# Reshaping a nanobody against an Azospirillum cupredoxin-like protein

The target is an EfeO-type cupredoxin-like domain-containing protein from Azospirillum, possibly just one domain of it: MIQRPATLLTPSILAFTLLLAGCGAGTDLAQRPPPGYVGDVAARVSAVDWAQARPVTVQLDEFQFQPDRLAFERGTPYRLTLENRGTVAHTFTSEGFFKAIAVRRVTTAQGAVETPALVNLEIPAGQTDVVEFVPVEAGTYDLACHEPLHSSFGMTGTITVR

The starting binder is a 119-residue nanobody: QVQLVESGGGLVQAGGSLRLSCAASGSSISNAVLGWYRQAPGKQRELVAAINPDGITIYADSVKGRFTISRDNAKNTVYLQMNSLKPGDTAVYYCNLRQKLGGVNFEYWGQGTQVTVSS

Predicted complex (target, then binder):
Amino acid sequence: MIQRPATLLTPSILAFTLLLAGCGAGTDLAQRPPPGYVGDVAARVSAVDWAQARPVTVQLDEFQFQPDRLAFERGTPYRLTLENRGTVAHTFTSEGFFKAIAVRRVTTAQGAVETPALVNLEIPAGQTDVVEFVPVEAGTYDLACHEPLHSSFGMTGTITVR
Amino acid sequence: QVQLVESGGGLVQAGGSLRLSCAASGSSISNAVLGWYRQAPGKQRELVAAINPDGITIYADSVKGRFTISRDNAKNTVYLQMNSLKPGDTAVYYCNLRQKLGGVNFEYWGQGTQVTVSS
């Protein structure tokens, strides 16, 4: 029996966790970053103190993000809580932002996925997703809900990384 | 300063029709997203229908084909035509106006009008 006092995670356990991510409820999560994503995710995630993560909450409803302008600082750990207070599903989608961050963990109603690459975050009605991440690439990124017609009703925003 | 006043609610038998009106004052509706929401006792307020400045509409699945949202910008008024009413449509119906001006989001609610559908 081998016990480790620091963590329950081993290199073998990381591969095991990835099998659960493929079954997410409408959320597109990849185990490894595809081309165009920031590299060295595990190193970047381990280099920060997650007890110091800054909490940020965004509420979603028909048809808005509140707030719809977000600002993050490179190198700072964040805990982003996405609360869907609406009666239909919404997405938090920002292709450029997802490629510009090192994600520690995404937690949904289906469970947690360590170090995924984000493609699309669908939040079902009345549910909450949590994203823990470190911003890496400075820039201004578009945010939109990709549910049909929601952006034409004004469900858009802007994410700035400095 | 912006006010929304709903009218046209009441008691109707199942299968009947009602037309709700929402008159806006204090701001033009021309560039606004307008919506009708409803809240039944013990339930969360839910979207029924919405119409954007371009006239594109969205409906809740439960009302598609029975309800029609429309806007009359000249009268500064939004409507909800409700046909084939069911007892499950019983709720307080609220008018909602949303607009973005100078990068600031504004939202206004009416006081609501009761719709009661008897069997």

The site on the target spans helical His150, Ser152 and Phe153, strand residues Asp61, Gln64 and Gln66, and loop residues Glu62, Phe63, Asp68, Thr87, Val88, Pro148 and Leu149. Initially, the nanobody's CDR1 and CDR2 loops gather around the target's Phe153, while CDR3 reaches its Asp61 and Asp68.

All structures and binding changes here are computed, and none has been checked by measurement. Numbering is sequential along each chain, with no antibody scheme. Each candidate alters the working design, the best nanobody so far.

## Isoleucine in place of Ala50

Ala50, in CDR2, rests against the target's Phe153. Would isoleucine strengthen the grip?

No, predicted binding stays roughly where it was, so alanine remains. Ile50 also reaches the target's Phe63, but the pose shifts, and contacts lost elsewhere may offset those gained.

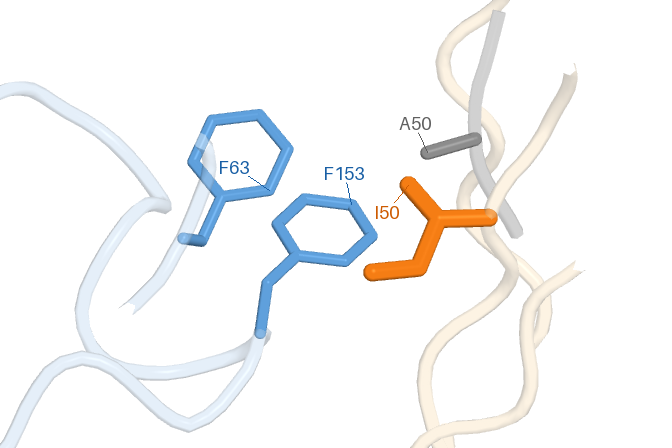
Isoleucine in place of Ala50 beside Phe63 and Phe153, with the old side chain gray, the new one orange and target residues blue. Throughout, dashed lines are the polar contacts of just the one model drawn; the text goes by what most predictions agree on, which may be fewer bonds.

## Isoleucine in place of Val33

Val33, in CDR1, also leans on the target's Phe153. Does isoleucine raise predicted binding?

It does, and this becomes the working design. Ile33 keeps that contact, and its extra carbon probably fits the ring more snugly. Elsewhere, the binder's Ala50 meets the target's Phe63 and its Leu47 gains a backbone hydrogen bond to Thr87, though two other hydrogen bonds disappear.

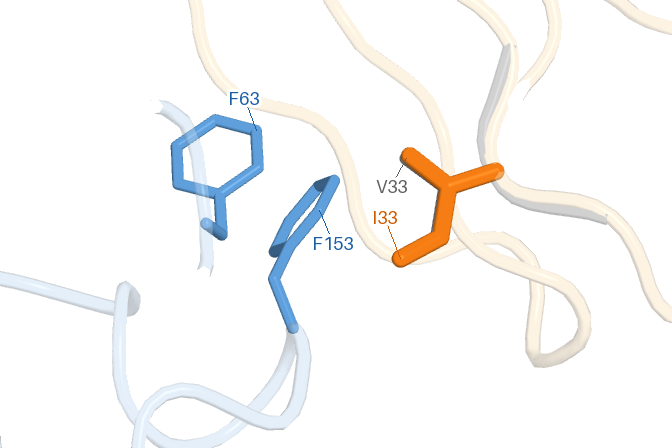
Isoleucine in place of Val33 near the target's Phe63 and Phe153, with the old binder laid onto the new pose.

## Glycine in place of Asn31

Asn31, in CDR1, has no steady contact with the target. Is glycine an improvement or a regression?

Neither; predicted binding is on par, and asparagine stays. Glycine makes no lasting contact either, so this side chain seems to matter little.

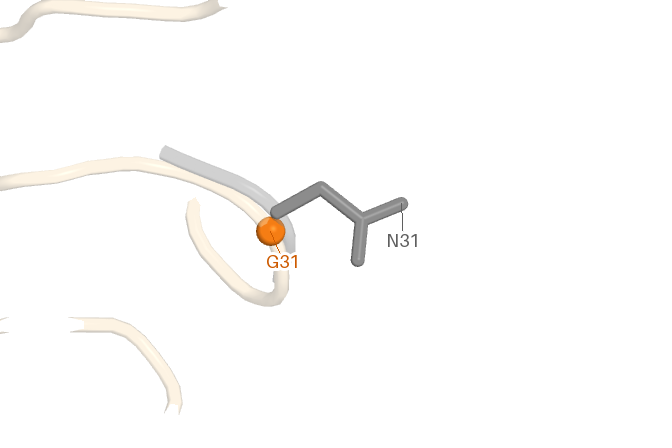
Glycine in place of Asn31, with no target residue close enough to draw.

## Methionine in place of Ile51, leucine in place of Ile58, isoleucine in place of Leu101, tyrosine in place of Phe106

In CDR2, Ile51 grazes the target's Phe153, while Ile58 lies against its Phe63, Leu149 and Phe153. The two CDR3 residues make no steady contact. Would these substitutions tighten the grip?

Yes, predicted binding strengthens, and all four carry forward. Leu58 touches both phenylalanines, while the other three remain peripheral. Leucine's different branching may suit the rings, but no substitution can be credited alone.

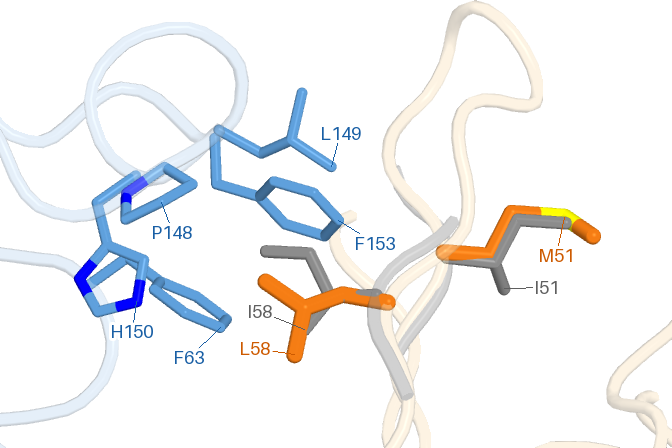
Leucine in place of Ile58 and methionine in place of Ile51, near the target's Phe63, Leu149 and Phe153.

## Glycine in place of Ile33, valine in place of Ile56, phenylalanine in place of Leu58, lysine in place of Arg98

Ile33 and Leu58 now both touch the target's Phe63 and Phe153. Ile56, in CDR2, meets its Leu149, and Arg98, in CDR3, forms a salt bridge with its Asp61. Does this set raise predicted binding?

It doesn't; it lowers it sharply, and no reliable pose emerges. Removing a packing side chain while disturbing three other contacts may be too much at once.

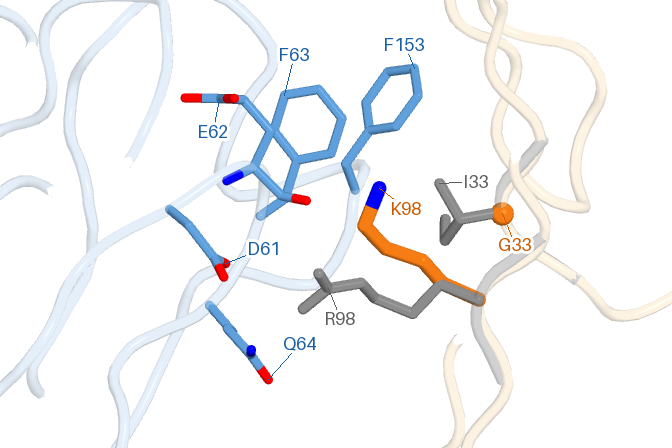
Lysine in place of Arg98 and glycine in place of Ile33, laid onto the earlier pose near the target's Asp61, Phe63 and Phe153.

## Tryptophan in place of Ile33, phenylalanine in place of Leu58

Both old side chains nestle against the target's Phe63 and Phe153. Is an aromatic pair an improvement or a regression?

A large predicted regression, with no dependable pose. Aromatic rings can stack favorably, but these two may need more room than the site offers.

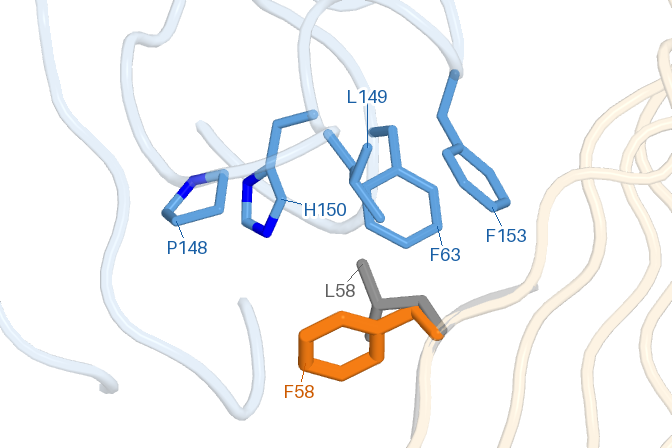
Phenylalanine in place of Leu58, laid onto the earlier pose near the target's Phe63, Leu149 and Phe153.

## Glutamine in place of Ile33, aspartate in place of Arg98

Ile33 covers the target's two phenylalanines, and Arg98 pairs with its Asp61. Would these substitutions strengthen the hold?

No, the predicted grip is far weaker. Gln33 still touches both rings, but Asp98 only brushes the target's Gln64. A polar amide on a hydrophobic patch and a negative charge near acidic residues could both be costly.

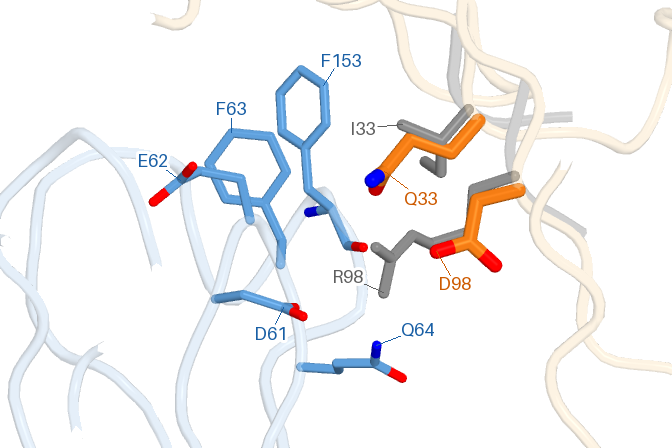
Glutamine in place of Ile33 and aspartate in place of Arg98, near the target's Asp61, Phe63, Gln64 and Phe153.

## Phenylalanine in place of Ile33, glutamate in place of Met51, isoleucine in place of Leu58, phenylalanine in place of Asn105

Ile33 and Leu58 share the target's phenylalanines, and Met51 skims Phe153. Asn105, in CDR3, hydrogen-bonds to the target's Gln64. Does this combination raise predicted binding?

It doesn't; it lowers it. Ile58 reaches the target's Leu149, but Phe33 misses Phe63 and Phe105 cannot keep the hydrogen bond. The pose shifts and both CDR3 salt bridges break, probably outweighing some new framework contacts.

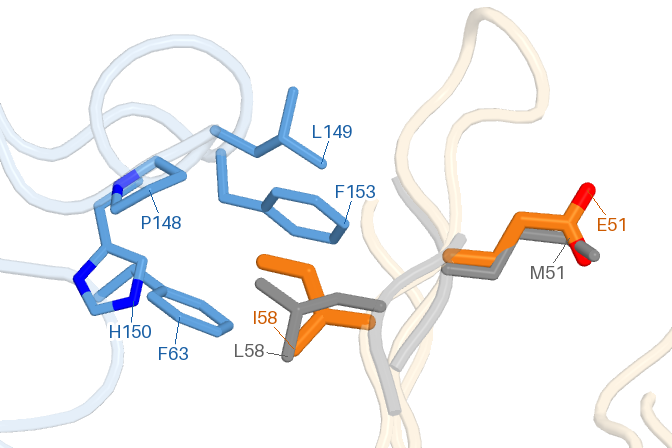
Isoleucine in place of Leu58 and glutamate in place of Met51, near the target's Phe63, Leu149 and Phe153.

## Phenylalanine in place of Thr57, valine in place of Leu58, asparagine in place of Arg98, tyrosine in place of Lys100

Thr57, in CDR2, grazes the target's Leu149 and Phe153, and Leu58 meets both phenylalanines. Arg98 and Lys100, in CDR3, pair with its Asp61 and Asp68. Is this candidate an improvement or a regression?

A steep predicted regression, without a trustworthy pose. Losing both positive charges is a plausible cause, though the CDR2 substitutions may contribute.

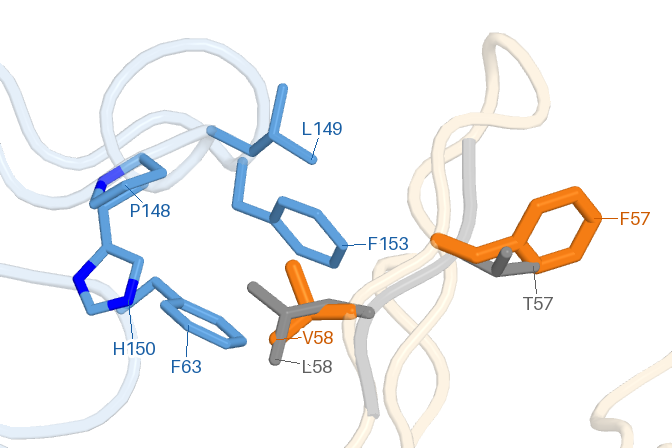
Valine in place of Leu58 and phenylalanine in place of Thr57, near the target's Phe63, Leu149 and Phe153.

## Glycine in place of Ile33, aspartate in place of Asn52, serine in place of Lys100

Asn52, in CDR2, hydrogen-bonds to the backbone of the target's Ser152 and, like Ile33, touches its Phe153. Lys100 pairs with its Asp68. Would these substitutions strengthen the grip?

No, predicted binding falls drastically, and the pose is uncertain. The candidate gives up packing and a salt bridge while putting a charge near a hydrophobic ring, any of which could hurt.

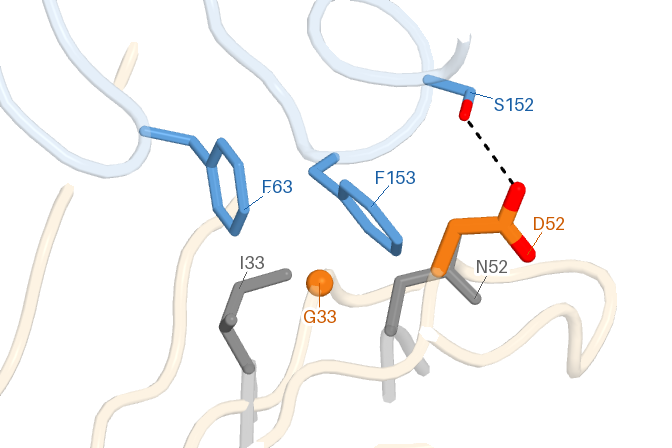
Aspartate in place of Asn52 and glycine in place of Ile33, near the target's Phe63, Ser152 and Phe153.

## Serine in place of Asn52, asparagine in place of Glu107

Asn52 contacts the target's Ser152 and Phe153, while Glu107, in CDR3, has no steady partner. Does this pair raise predicted binding?

It does, and both join the working design. Ser52 loses the hydrogen bond but stays against Phe153, which the binder's Ile56 now touches too. Asn107 makes no steady contact. A smaller residue may let CDR2 settle closer, or shedding a negative charge may suit this acidic site.

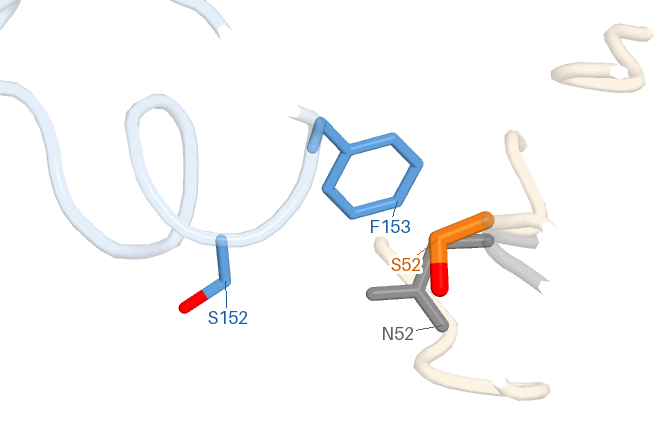
Serine in place of Asn52, beside the target's Ser152 and Phe153.

## Isoleucine in place of Ser52

Ser52 sits against the target's Phe153. Is isoleucine an improvement or a regression?

A large predicted regression, leaving no convincing pose. Since both asparagine and serine are accommodated, the position probably lacks room for a bulky, branched hydrophobic group.

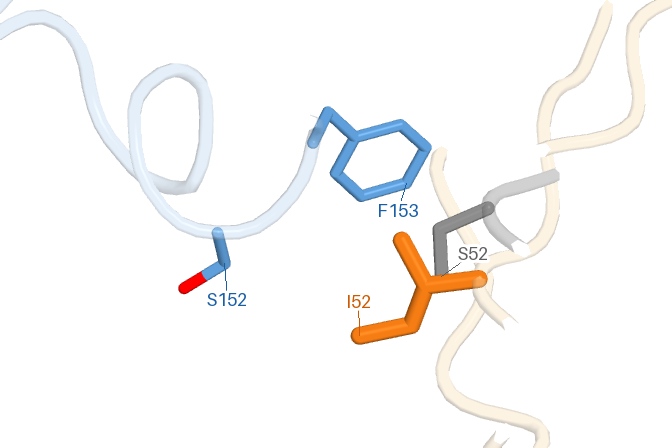
Isoleucine in place of Ser52, beside the target's Ser152 and Phe153.

## Glutamate in place of Ser52, arginine in place of Lys100

Ser52 touches the target's Phe153, and Lys100 bridges to its Asp68. Would these longer side chains strengthen the grip?

No, the predicted grip weakens greatly, with no settled pose. Arginine preserves the positive charge, making glutamate beside the ring the likelier cause, though neither is tested alone.

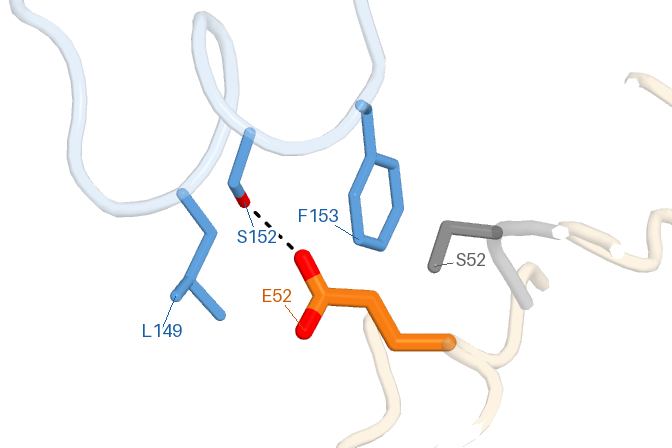
Glutamate in place of Ser52, near the target's Leu149, Ser152 and Phe153.

## Tryptophan in place of Arg98

Arg98 forms its salt bridge with the target's Asp61, lies along Glu62 and hydrogen-bonds to that residue's backbone. Does tryptophan raise predicted binding?

It doesn't; it lowers it. Trp98 rests on the target's Gln64 instead, and the binder loses contacts with Val88 and Leu149. A neutral ring apparently cannot replace arginine's charge and hydrogen bonding.

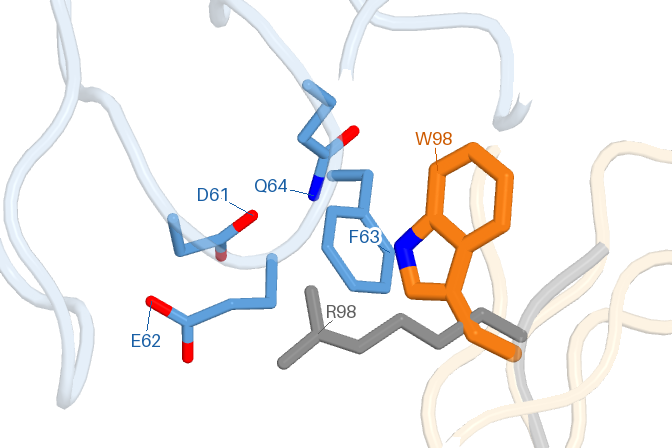
Tryptophan in place of Arg98, near the target's Asp61, Glu62, Phe63 and Gln64.

## Tyrosine in place of Leu58

Leu58 now touches the target's Phe63, Leu149 and Phe153. Is tyrosine an improvement or a regression?

A severe predicted regression. Tyr58 keeps only Phe153, and the binder's Ile56 loses Leu149 as well. A rigid ring with a polar tip probably fits this hydrophobic cluster poorly.

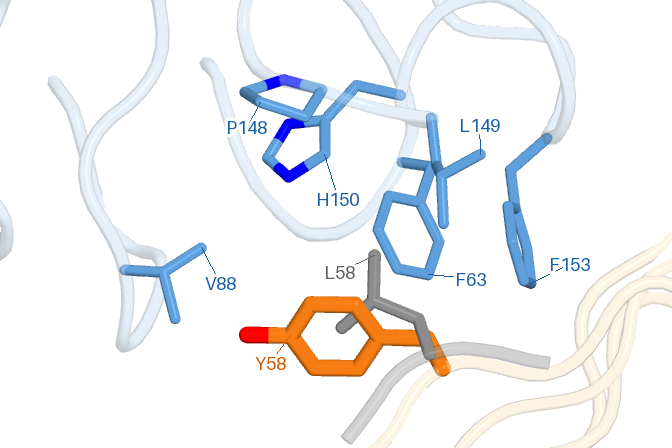
Tyrosine in place of Leu58, near the target's Phe63, Leu149 and Phe153.

## Valine in place of Ile33, serine in place of Ala50, phenylalanine in place of Leu58, threonine in place of Asn105

The first three residues all touch the target's Phe63 and Phe153, while Asn105 hydrogen-bonds to its Gln64. Would this set strengthen the hold?

No, predicted binding is much weaker. In a shifted pose, Val33 and Ser50 lose Phe63, Phe58 trades Leu149 for the target's Met1 and Ile2, and Thr105 bonds to Asp68. Framework contacts with the target's Thr87 and Val88 vanish, suggesting that the reshaped cluster seats the nanobody less well.

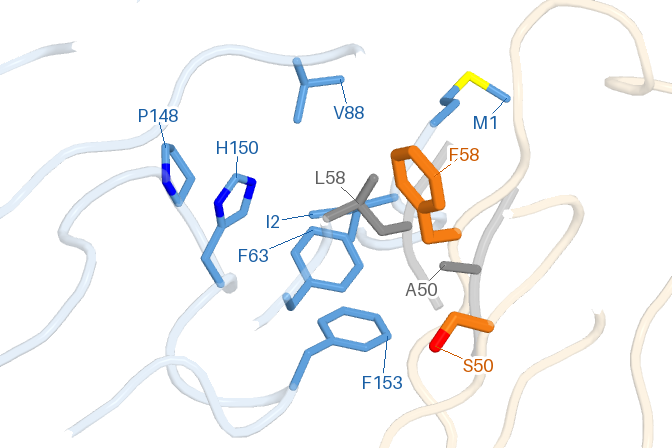
Phenylalanine in place of Leu58 and serine in place of Ala50, near the target's Met1, Ile2, Phe63 and Phe153.

## Alanine in place of Ser52, leucine in place of Ile56, tryptophan in place of Leu58, tyrosine in place of Arg98

All three CDR2 residues meet the target's Phe153, with Ile56 and Leu58 also on Leu149 and Leu58 on Phe63. Arg98 holds its Asp61 and Glu62. Do these substitutions raise predicted binding?

They don't; they lower it greatly. Ala52 and Leu56 preserve their contacts, but Trp58 exchanges Phe63 and Leu149 for Val88, and Tyr98 bonds to Gln64 instead. The aromatics are the likely cause, echoing the single substitutions at those positions.

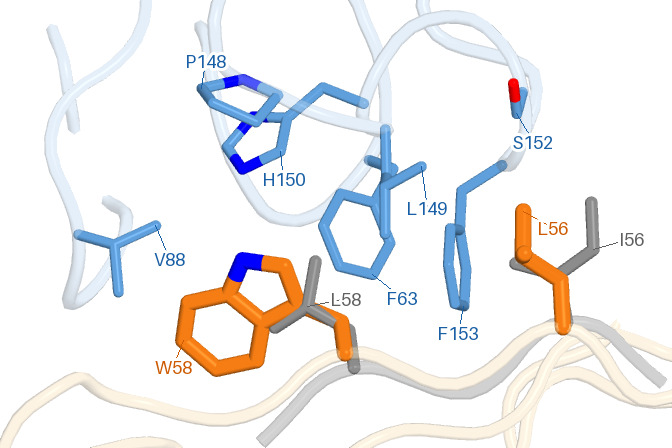
Tryptophan in place of Leu58 and leucine in place of Ile56, near the target's Phe63, Val88, Leu149 and Phe153.

## Isoleucine in place of Met51, alanine in place of Asp54, asparagine in place of Gly102

Met51 only brushes the target's Phe153. Asp54, in CDR2, and Gly102, in CDR3, have no steady partners. Is this candidate an improvement or a regression?

A predicted improvement, and all three are kept, restoring the original Ile51. Contacts at these positions are unchanged and do not explain the gain, though removing another negative charge might help.

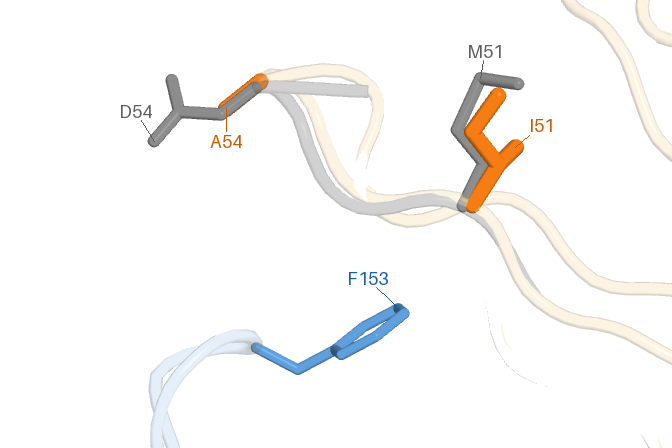
Isoleucine in place of Met51 and alanine in place of Asp54, near the target's Phe153.

## What this target wants from a binder

That last candidate is the best overall, with a confidently modelled interface and far better predicted binding than the start: QVQLVESGGGLVQAGGSLRLSCAASGSSISNAILGWYRQAPGKQRELVAAISPAGITLYADSVKGRFTISRDNAKNTVYLQMNSLKPGDTAVYYCNLRQKINGVNYNYWGQGTQVTVSS

It differs from the start by Ile33, Ser52, Ala54, Leu58, Ile101, Asn102, Tyr106 and Asn107.

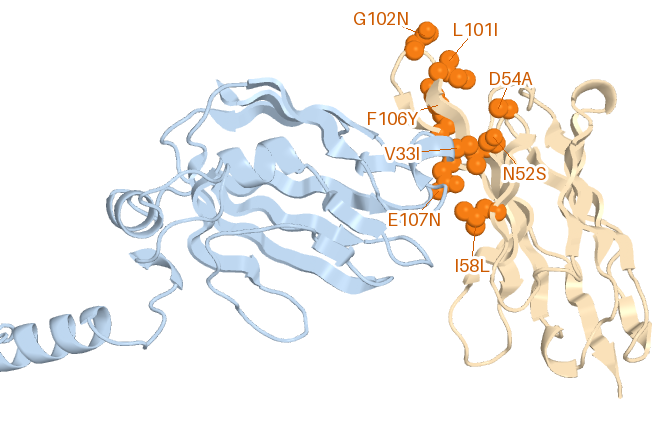
The final complex, with the target pale blue, the binder pale orange and side chains that differ from the start as orange spheres.

The predictions favor a close-fitting, mostly aliphatic cradle for the target's Phe153 and neighboring Phe63 and Leu149. On the binder, that means isoleucine at 33 and 56, leucine at 58, alanine at 50 (where isoleucine adds nothing) and a compact, neutral residue such as serine at 52.

They also favor positive charges facing the acidic residues, with the binder's Arg98 on Asp61 and Glu62 and its Lys100 on Asp68. Asn105 adds a hydrogen bond to the target's Gln64, while framework Tyr37 and Leu47 hold its Glu62, Thr87 and Val88.

The predictions argue against tyrosine at 58, isoleucine at 52 and tryptophan at 98, each tested alone. Other rings at 33 or 58, glycine or glutamine at 33, acids at 52 and loss of Lys100 also look unfavorable, though that evidence comes only from combined substitutions.